Substitutions in a nanobody against a ribbon-helix-helix protein

The target is a ribbon-helix-helix domain-containing protein from Pseudomonadota: MDNLYFDNPTSHYLPIQKSIRIQGHVTSISLEKLFWDLLDQIAESQGVKRNQFIASLYIEALNHHGDVKNFTSLLRSACVQHILSKENG

The starting nanobody, numbered sequentially along its chain: QLQLVESGGGLVQPGGSLRLSCEASGFISEDSLTYWYRQAPGKQRELVAFIYSSGFIKYADSVKGRFTISRDNAKNTVYLQMNSLRPEDTAIYYCAKLQFSEDDANLYWGKGTPVTVSS

Co-folded model of the target and the binder:
């Protein structure tokens, strides 16, 4: 991720919808391309596929809260935390 | 499909050690994530540790440095070595496995093994 905050091409801030299935139930996730790319990076750092990471996070949220609200917000937050942990610190 | 059986729980004094086992039988996918959760009476179930099939491991802050998760793939078993046990570690310990088959993710739970840490 080498872009400045507002230098991304217009197509990069438009949401991309993808689905994940857990226990036969489909959850739709709408995120901007930047966040999909960050999720790939997090998953790669853990030696897993992107959907495996996303499913694990969904399950952890479900077990912690009893439901999953605002999952896209949780995913963006995980991406930001990943970036912050990689800063030269 | 997949069954999980925990073992190794019991009564132990503070400062003692126990090793929990989670043995999986049935269909076991190549890609999976095994968790240890615990639940004390009147409390929410909390994550203790997990291990991906890749070998990536994460611990809850409350157990880091005292507990070690490991696996033996030949026996389809994941272990939780619990050292320096404290009364607040008293709980029913559950293993859970998230398996990925096709484009689905399926979560399976064991029945739990009780751990009591008491003087």
């Amino acid at each position: 991720m080498d872009n400045l905050y507002f230098d991304n091409p217009t197509s990069h801030y438009l949401p991309i919808q993808k689905s994940i299935r857990i226990q036969g139930h489909v959850t739709s996730i709408s995120l901007e391309k930047l966040f999909w790319d960050l999720l790939d990076q997090i998953a790669e750092s853990q030696g897993v596929k992107r959907n495996q990471f996303i499913a694990s996070l969904y399950i952890e949220a479900l077990n912690h809260h009893g439901d999953v609200k605002n999952f896209t917000s949780l995913l963006r937050s995980a991406c930001v935390q990943h970036i912050l942990s990689k800063e030269n610190g | 499909q997949l069954q999980l059986v925990e073992s190794g729980g019991g009564l132990v004094q503070p400062g003692g050690s126990l090793r929990l086992s989670c043995e999986a039988s049935g269909f076991i996918s190549e890609d999976s994530l095994t968790y240890w959760y615990r639940q004390a009476p009147g409390k929410q179930r909390e994550l203790v540790a997990f291990i991906y099939s890749s070998g990536f491991i994460k611990y809850a802050d409350s157990v880091k440095g005292r507990f070690t998760i490991s696996r033996d793939n030949a026996k389809n078993t994941v272990y939780l070595q619990m050292n320096s046990l404290r009364p607040e570690d008293t709980a029913i310990y559950y293993c859970a496995k998230l398996q990925f088959s096709e484009d689905d993710a399926n979560l399976y739970w064991g029945k739990g093994t009780p751990v009591t840490v008491s003087s």

All structures and outcomes here are computed predictions, and none has been checked by experiment.

1. F56Y adds a hydroxyl to the nanobody's Phe56, a CDR2 residue that rests against target Gln46. Predicted binding is essentially unchanged, so the starting sequence remains the best design so far. Tyr56 lies against the same glutamine, which suggests that the ring makes the contact and the hydroxyl adds little.

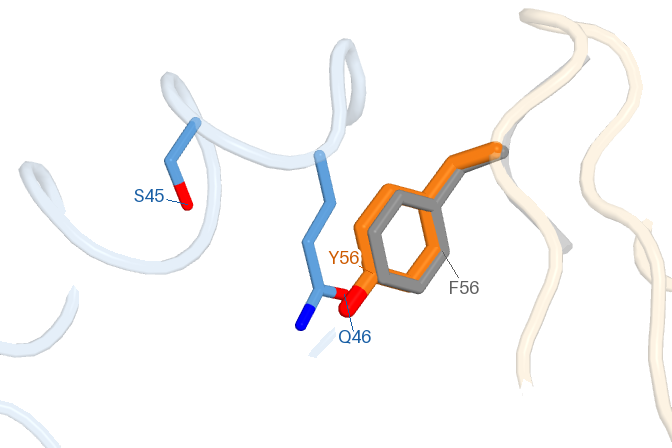
F56Y beside target Ser45 and Gln46, with the old side chain in gray, the new one in orange and target residues in blue. Only one of the repeated predictions is pictured each time, with dashes for its possible hydrogen bonds; the text counts only contacts that most of the models share.

2. Y52D and L107H are made together. In CDR2, Tyr52 hydrogen-bonds to target Gln46 and Ser56 and lies against Gln46 and Val48, while Leu107 in CDR3 touches target Ile59. The pair is computed to be strongly unfavorable and is dropped. No reliable bound arrangement emerges. Replacing a broad ring with a short, charged group next to a valine is plausibly costly, but this trial cannot separate the two substitutions.

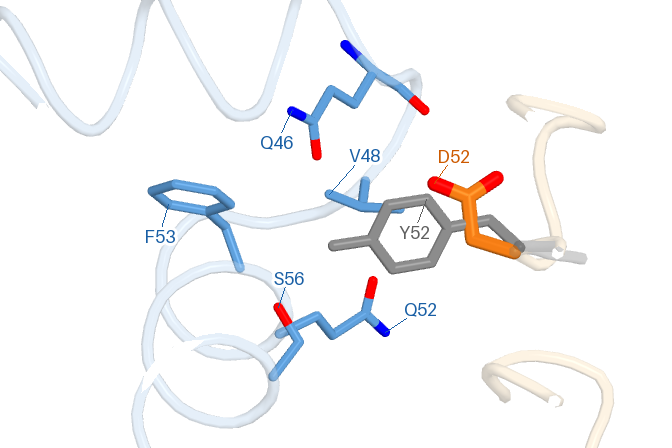
Y52D laid onto the earlier design's pose, near target Gln46, Val48, Gln52, Phe53 and Ser56.

3. L98H changes the CDR3 leucine that sits against Ala55, Ser56 and Ile59 on a target helix. Predicted binding is greatly reduced, and Leu98 stays. The variant cannot be placed on the target with any certainty. A likely reason is that this largely nonpolar patch suits an aliphatic side chain better than a rigid, polar ring whose nitrogens need hydrogen-bond partners.

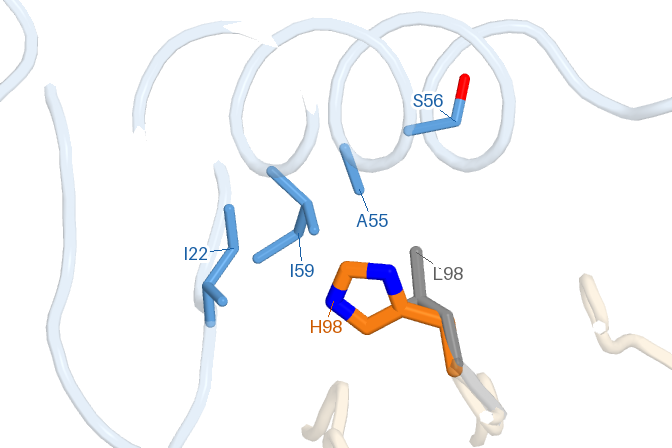
L98H laid onto the earlier design's pose, with target Ile22, Ala55, Ser56 and Ile59.

4. F56Q and L107H replace the nanobody's ring on target Gln46 and its leucine on target Ile59. The combination is computed to be favorable and becomes the best design so far. The nanobody shifts, with its Gln56 now against target Gly47 and Val48 and its His107 touching and hydrogen-bonding to target Gln23. Framework Leu47 comes into contact with target Ile59, Glu60 and Asn63. In exchange, nanobody Asp31 stops packing against target Gln52, and nanobody Tyr37 loses its hold on target Asn63. The gain may come from the rearrangement as a whole, and neither substitution can be credited alone.

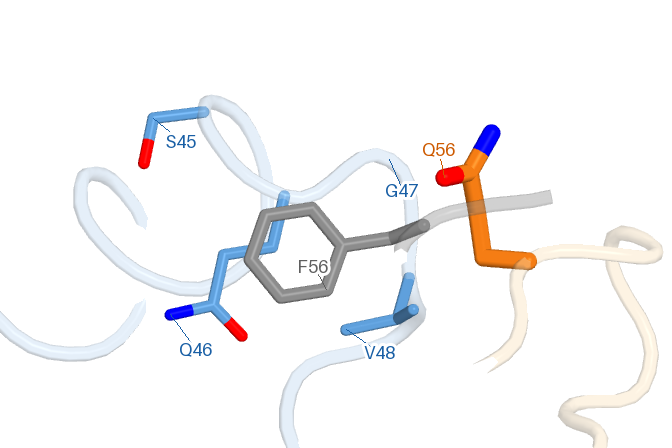
F56Q next to target Ser45, Gln46, Gly47 and Val48.

5. Q56Y puts a ring back where the nanobody's Gln56 meets target Gly47 and Val48. Predicted binding is sharply reduced, so the glutamine is retained. There is no trustworthy pose to inspect. Tyrosine was tolerated here in trial 1, with Leu107 in the nanobody, so the problem probably depends on context: the shifted arrangement may have little room for a ring against this target loop.

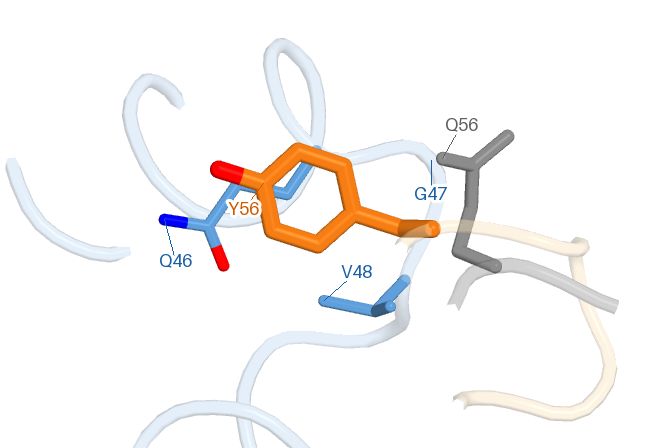
Q56Y with target Gln46, Gly47 and Val48.

6. H107F swaps the CDR3 histidine that hydrogen-bonds to target Gln23 for a nonpolar ring. This is computed to be unfavorable and is not kept. The pose moves, and Phe107 touches target Gln23 and Ile59, bonding to Gln23 only through its backbone. Nanobody Tyr37 regains target Asn63 and nanobody Tyr52 bonds to target Gln46. However, the nanobody's Leu33 comes away from target Ser56, and its Tyr35 and Leu47 leave target Ile59. In this background, those losses and the missing side-chain hydrogen bond seem to outweigh the gains.

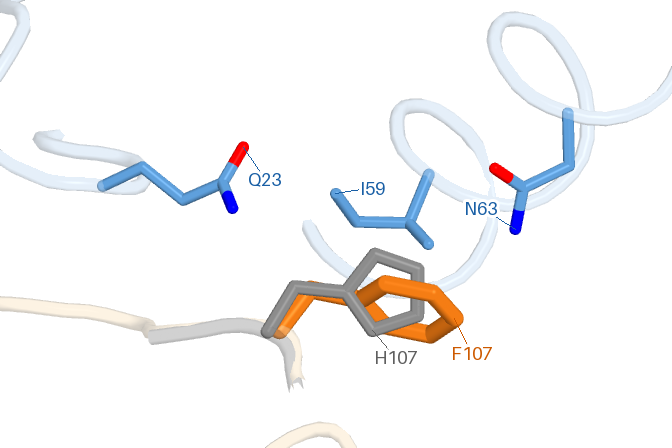
H107F near target Gln23, Ile59 and Asn63, with the old binder laid onto the new pose.

7. Y52W and Q56Y both alter CDR2, where Tyr52 lies against target Val48, Gln52 and Ser56 and hydrogen-bonds to the serine, and the nanobody's Gln56 touches target Gly47 and Val48. Predicted binding is improved, and both substitutions are carried forward. Trp52 covers the same residues but bonds to target Gln46, on which the new Tyr56 also rests. As the pose shifts, nanobody Ser54 bonds to the backbone of that glutamine and nanobody Tyr37 returns to target Asn63. The nanobody's Leu33 loses its packing on target Ser56, as do its Tyr35 and Leu47 on target Ile59. This variant differs from that of trial 5 only by Y52W, so tryptophan accounts for the gap between them, perhaps by anchoring a pose that accommodates Tyr56.

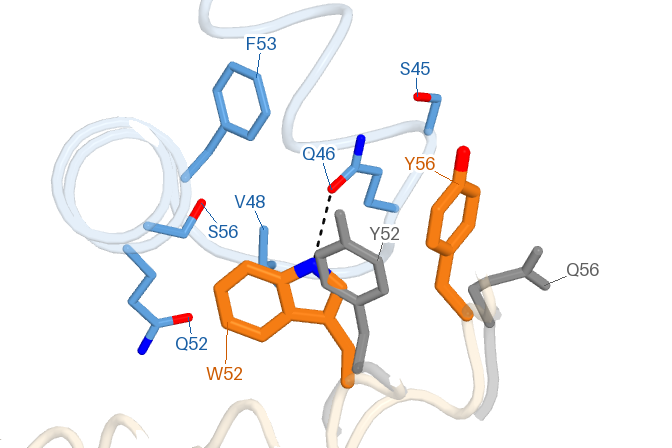
Y52W and Q56Y near target Gln46, Val48, Gln52 and Ser56, with the old binder laid onto the new pose.

8. W52M is paired with D104I. The nanobody's Trp52 bonds to target Gln46 and covers Val48, Gln52 and Ser56. Its CDR3 residue Asp104 lies against target Arg21 and Gln23 and hydrogen-bonds to the backbone of Gln23 and Gly24. The result is a large reduction in predicted binding, and neither substitution is kept. No dependable complex is predicted. Methionine lacks the indole's flat face and NH donor, and isoleucine's side chain cannot accept hydrogen bonds, so either or both could be responsible.

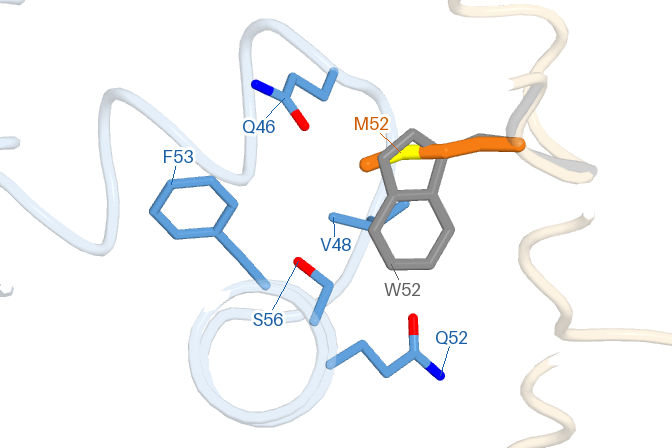
W52M laid onto the earlier design's pose, among target Gln46, Val48, Gln52, Phe53 and Ser56.

9. W52A and Y56N remove the CDR2 rings that meet target Gln46, including the indole spanning target Val48, Gln52 and Ser56. Together they are computed to be very unfavorable, leaving the trial 7 variant as the best design so far. The nanobody's position becomes uncertain. The smaller side chains probably leave too much of this surface uncovered, although the share due to each is unknown.

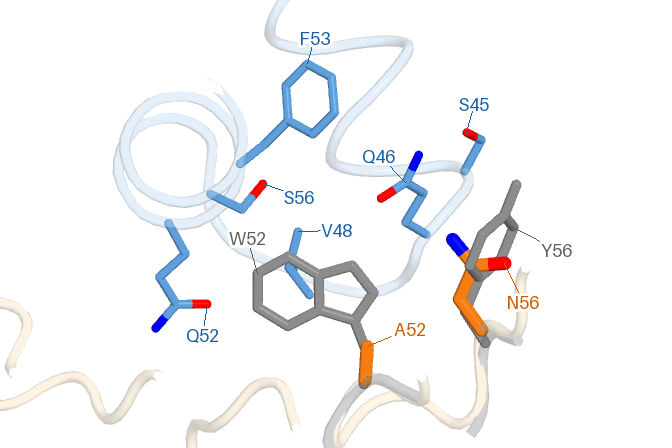
W52A and Y56N laid onto the earlier design's pose, with target Gln46, Val48, Gln52 and Ser56.

10. L98W enlarges the nanobody side chain that contacts target Ala55, Ser56 and Ile59. Predicted binding is greatly reduced, and the leucine is retained. Again there is no credible pose. Since both histidine and tryptophan fare badly here, polarity alone is an unlikely explanation, and the site appears to need leucine's size and shape.

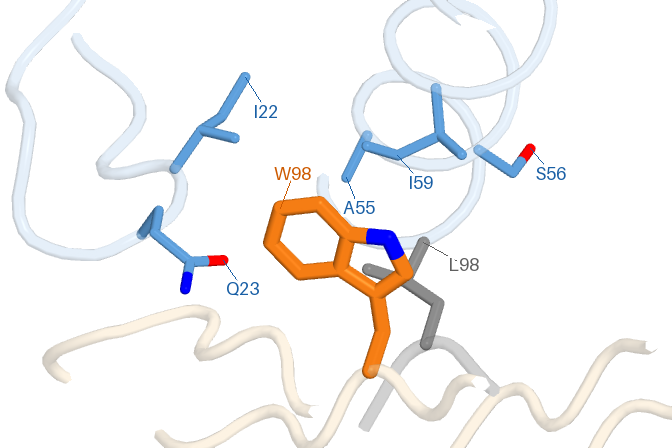
L98W with target Ile22, Gln23, Ala55, Ser56 and Ile59.

11. D104Q puts a longer, neutral amide in place of the nanobody aspartate that touches target Arg21 and bonds to the backbone of target Gln23 and Gly24. The substitution is computed to be strongly unfavorable and is discarded. Gln104 only grazes those residues. A short carboxylate probably has the reach and geometry to accept hydrogen bonds from this loop, and its charge may also suit the nearby arginine.

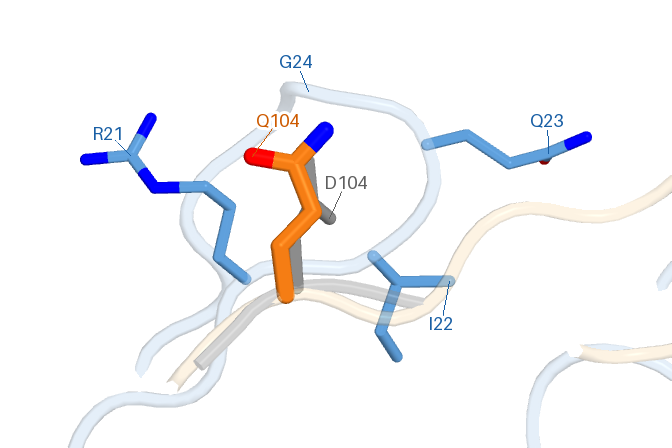
D104Q beside target Arg21, Ile22, Gln23 and Gly24.

12. L33I moves the branch point of a CDR1 side chain that now only brushes target Ser56. Predicted binding is improved, making this the best design so far. Ile33 itself has just marginal contact with target Ser56 and Glu60, which does not explain the gain. Elsewhere, nanobody Tyr35 gains packing and a hydrogen bond with target Glu60, and framework Gln44 bonds to the backbone of target His64. The effect may therefore be indirect, with the beta-branched residue adjusting how its neighbors sit.

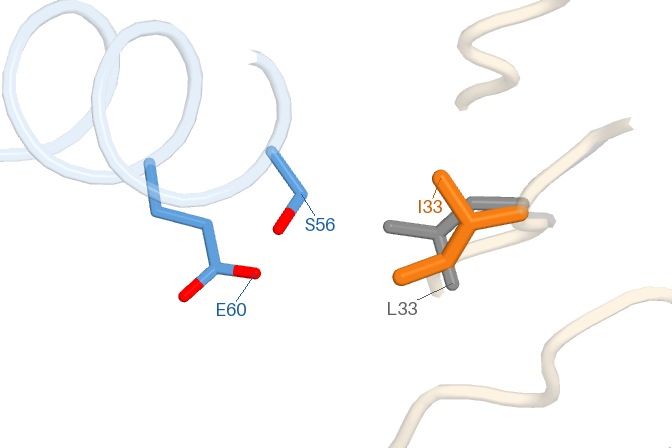
L33I near target Ser56 and Glu60.

13. L98W is tried in the Ile33 background, again replacing the nanobody leucine against target Ala55, Ser56 and Ile59. It is computed to be highly unfavorable here too, so Leu98 remains. The prediction gives no convincing placement, suggesting that the CDR1 substitution has opened no room for an indole.

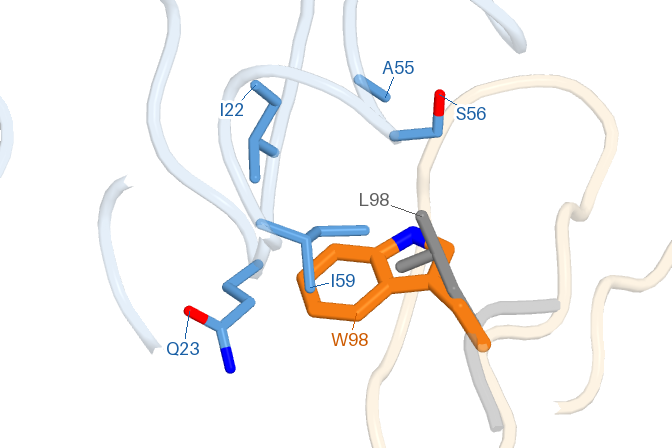
L98W alongside target Ile22, Gln23, Ala55, Ser56 and Ile59.

14. F100L and D104N both fall in CDR3, where Phe100 rests on target Gln52 and Ala55 and Asp104 holds the backbone of target Gln23 and Gly24. Predicted binding is severely reduced, and the pair is dropped. No reliable contacts can be read from this variant. Leucine offers less surface than phenylalanine, while asparagine keeps aspartate's size but loses the charge and turns an acceptor into a donor. Either difference could matter, conservative though both substitutions look.

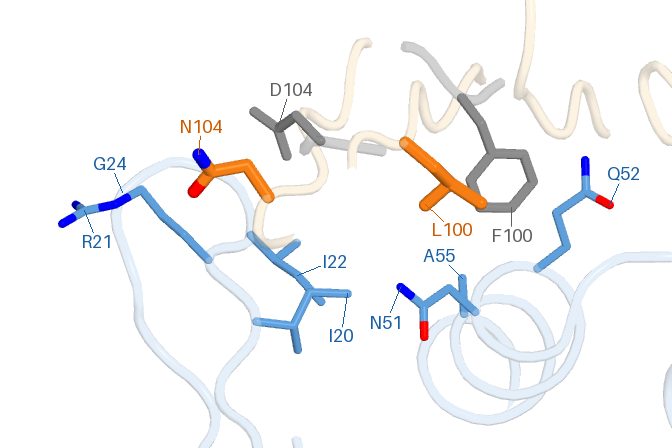
D104N and F100L with target Arg21, Ile22, Gly24, Gln52 and Ala55.

15. H107F is applied to a design in which the nanobody's His107 lies against target Ile59 and hydrogen-bonds to target Asn63. It is computed to be favorable and gives the new best design so far. Phe107 rests on both residues, although the histidine's hydrogen bond is gone, as is the one from framework Gln44 to target His64. In trial 6, the same substitution removed a side-chain bond to target Gln23 and moved the pose. Here the position already faces the isoleucine, where a nonpolar ring is plausibly the better match.

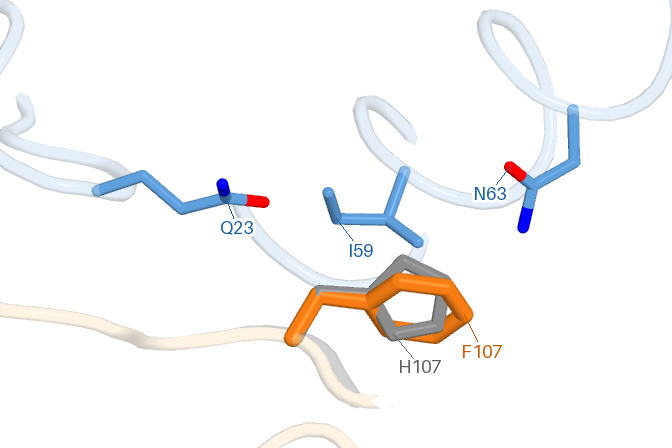
H107F with target Gln23, Ile59 and Asn63.

16. F100Q exchanges the CDR3 ring on target Gln52 and Ala55 for a flexible, polar side chain. Predicted binding is reduced, and Phe100 is kept. Gln100 hardly reaches target Gln52 and no longer meets Ala55. Nanobody Asp31 also trades its hydrogen bond with target Gln52 for a salt bridge to target Lys49, which apparently does not make up for the lost aromatic packing.

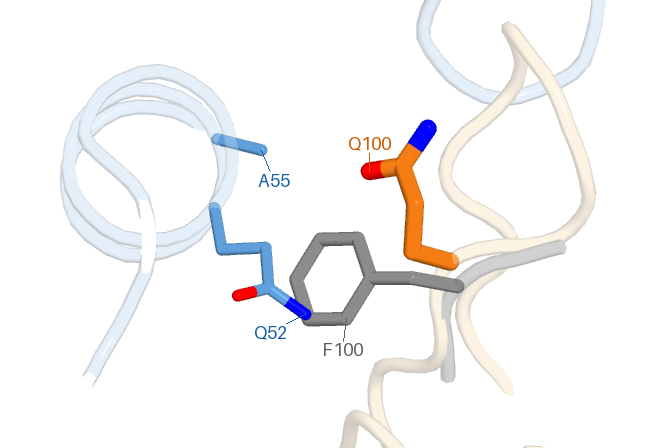
F100Q next to target Gln52 and Ala55.

17. Y35V shortens the CDR1 residue that lies against target Glu60 and hydrogen-bonds to it. The substitution is computed to be strongly unfavorable and is not adopted. The variant has no well-defined pose. Valine has neither tyrosine's reach nor its hydroxyl, so it probably forfeits both interactions.

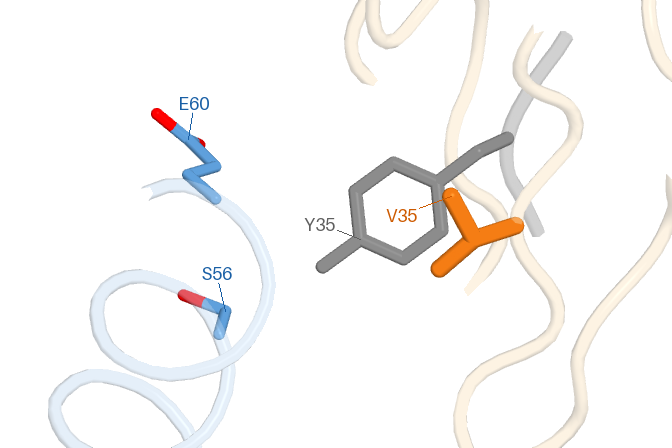
Y35V near target Ser56 and Glu60.

The best design overall comes from trial 15. It carries L33I, Y52W, F56Y and L107F relative to the start, with greatly improved predicted binding and a confidently modelled interface.

Its sequence: QLQLVESGGGLVQPGGSLRLSCEASGFISEDSITYWYRQAPGKQRELVAFIWSSGYIKYADSVKGRFTISRDNAKNTVYLQMNSLRPEDTAIYYCAKLQFSEDDANFYWGKGTPVTVSS

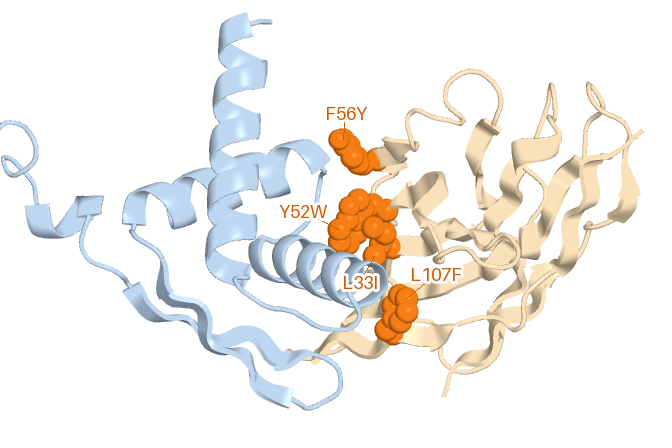
The final complex, with the target in pale blue, the nanobody in pale orange and side chains that differ from the start as orange spheres.

Against this target, the predictions favor aromatic and aliphatic side chains fitted along the helical surface. In CDR2, that means Trp52 covering target Val48, Gln52, Phe53 and Ser56 and bonding to Gln46, which the nanobody's Ser54 and Tyr56 also engage. In CDR3, it means Leu98 on target Ala55, Ser56 and Ile59, Phe100 on target Gln52 and Ala55, and Phe107 on target Ile59 and Asn63.

The favored design surrounds this packing with hydrogen bonds. Its Asp104 holds the backbone of target Gln23 and Gly24, and its Ala105 pairs backbone to backbone with target Arg21 and Gln23. Its Asp31, Tyr35 and Tyr37 bond to target Gln52, Glu60 and Asn63 respectively, with framework Trp109 also resting on that asparagine. Isoleucine at nanobody position 33 seems to help indirectly.

On the nanobody, the predictions argue against rings at 98, a small side chain at 35, a polar one at 100 and loss of the aspartate at 104. Nonaromatic residues at 52 also fare poorly, though they appear only in paired substitutions. Preferences at 56 and 107 depend on the rest of the design, so both are best reassessed whenever the modelled pose shifts.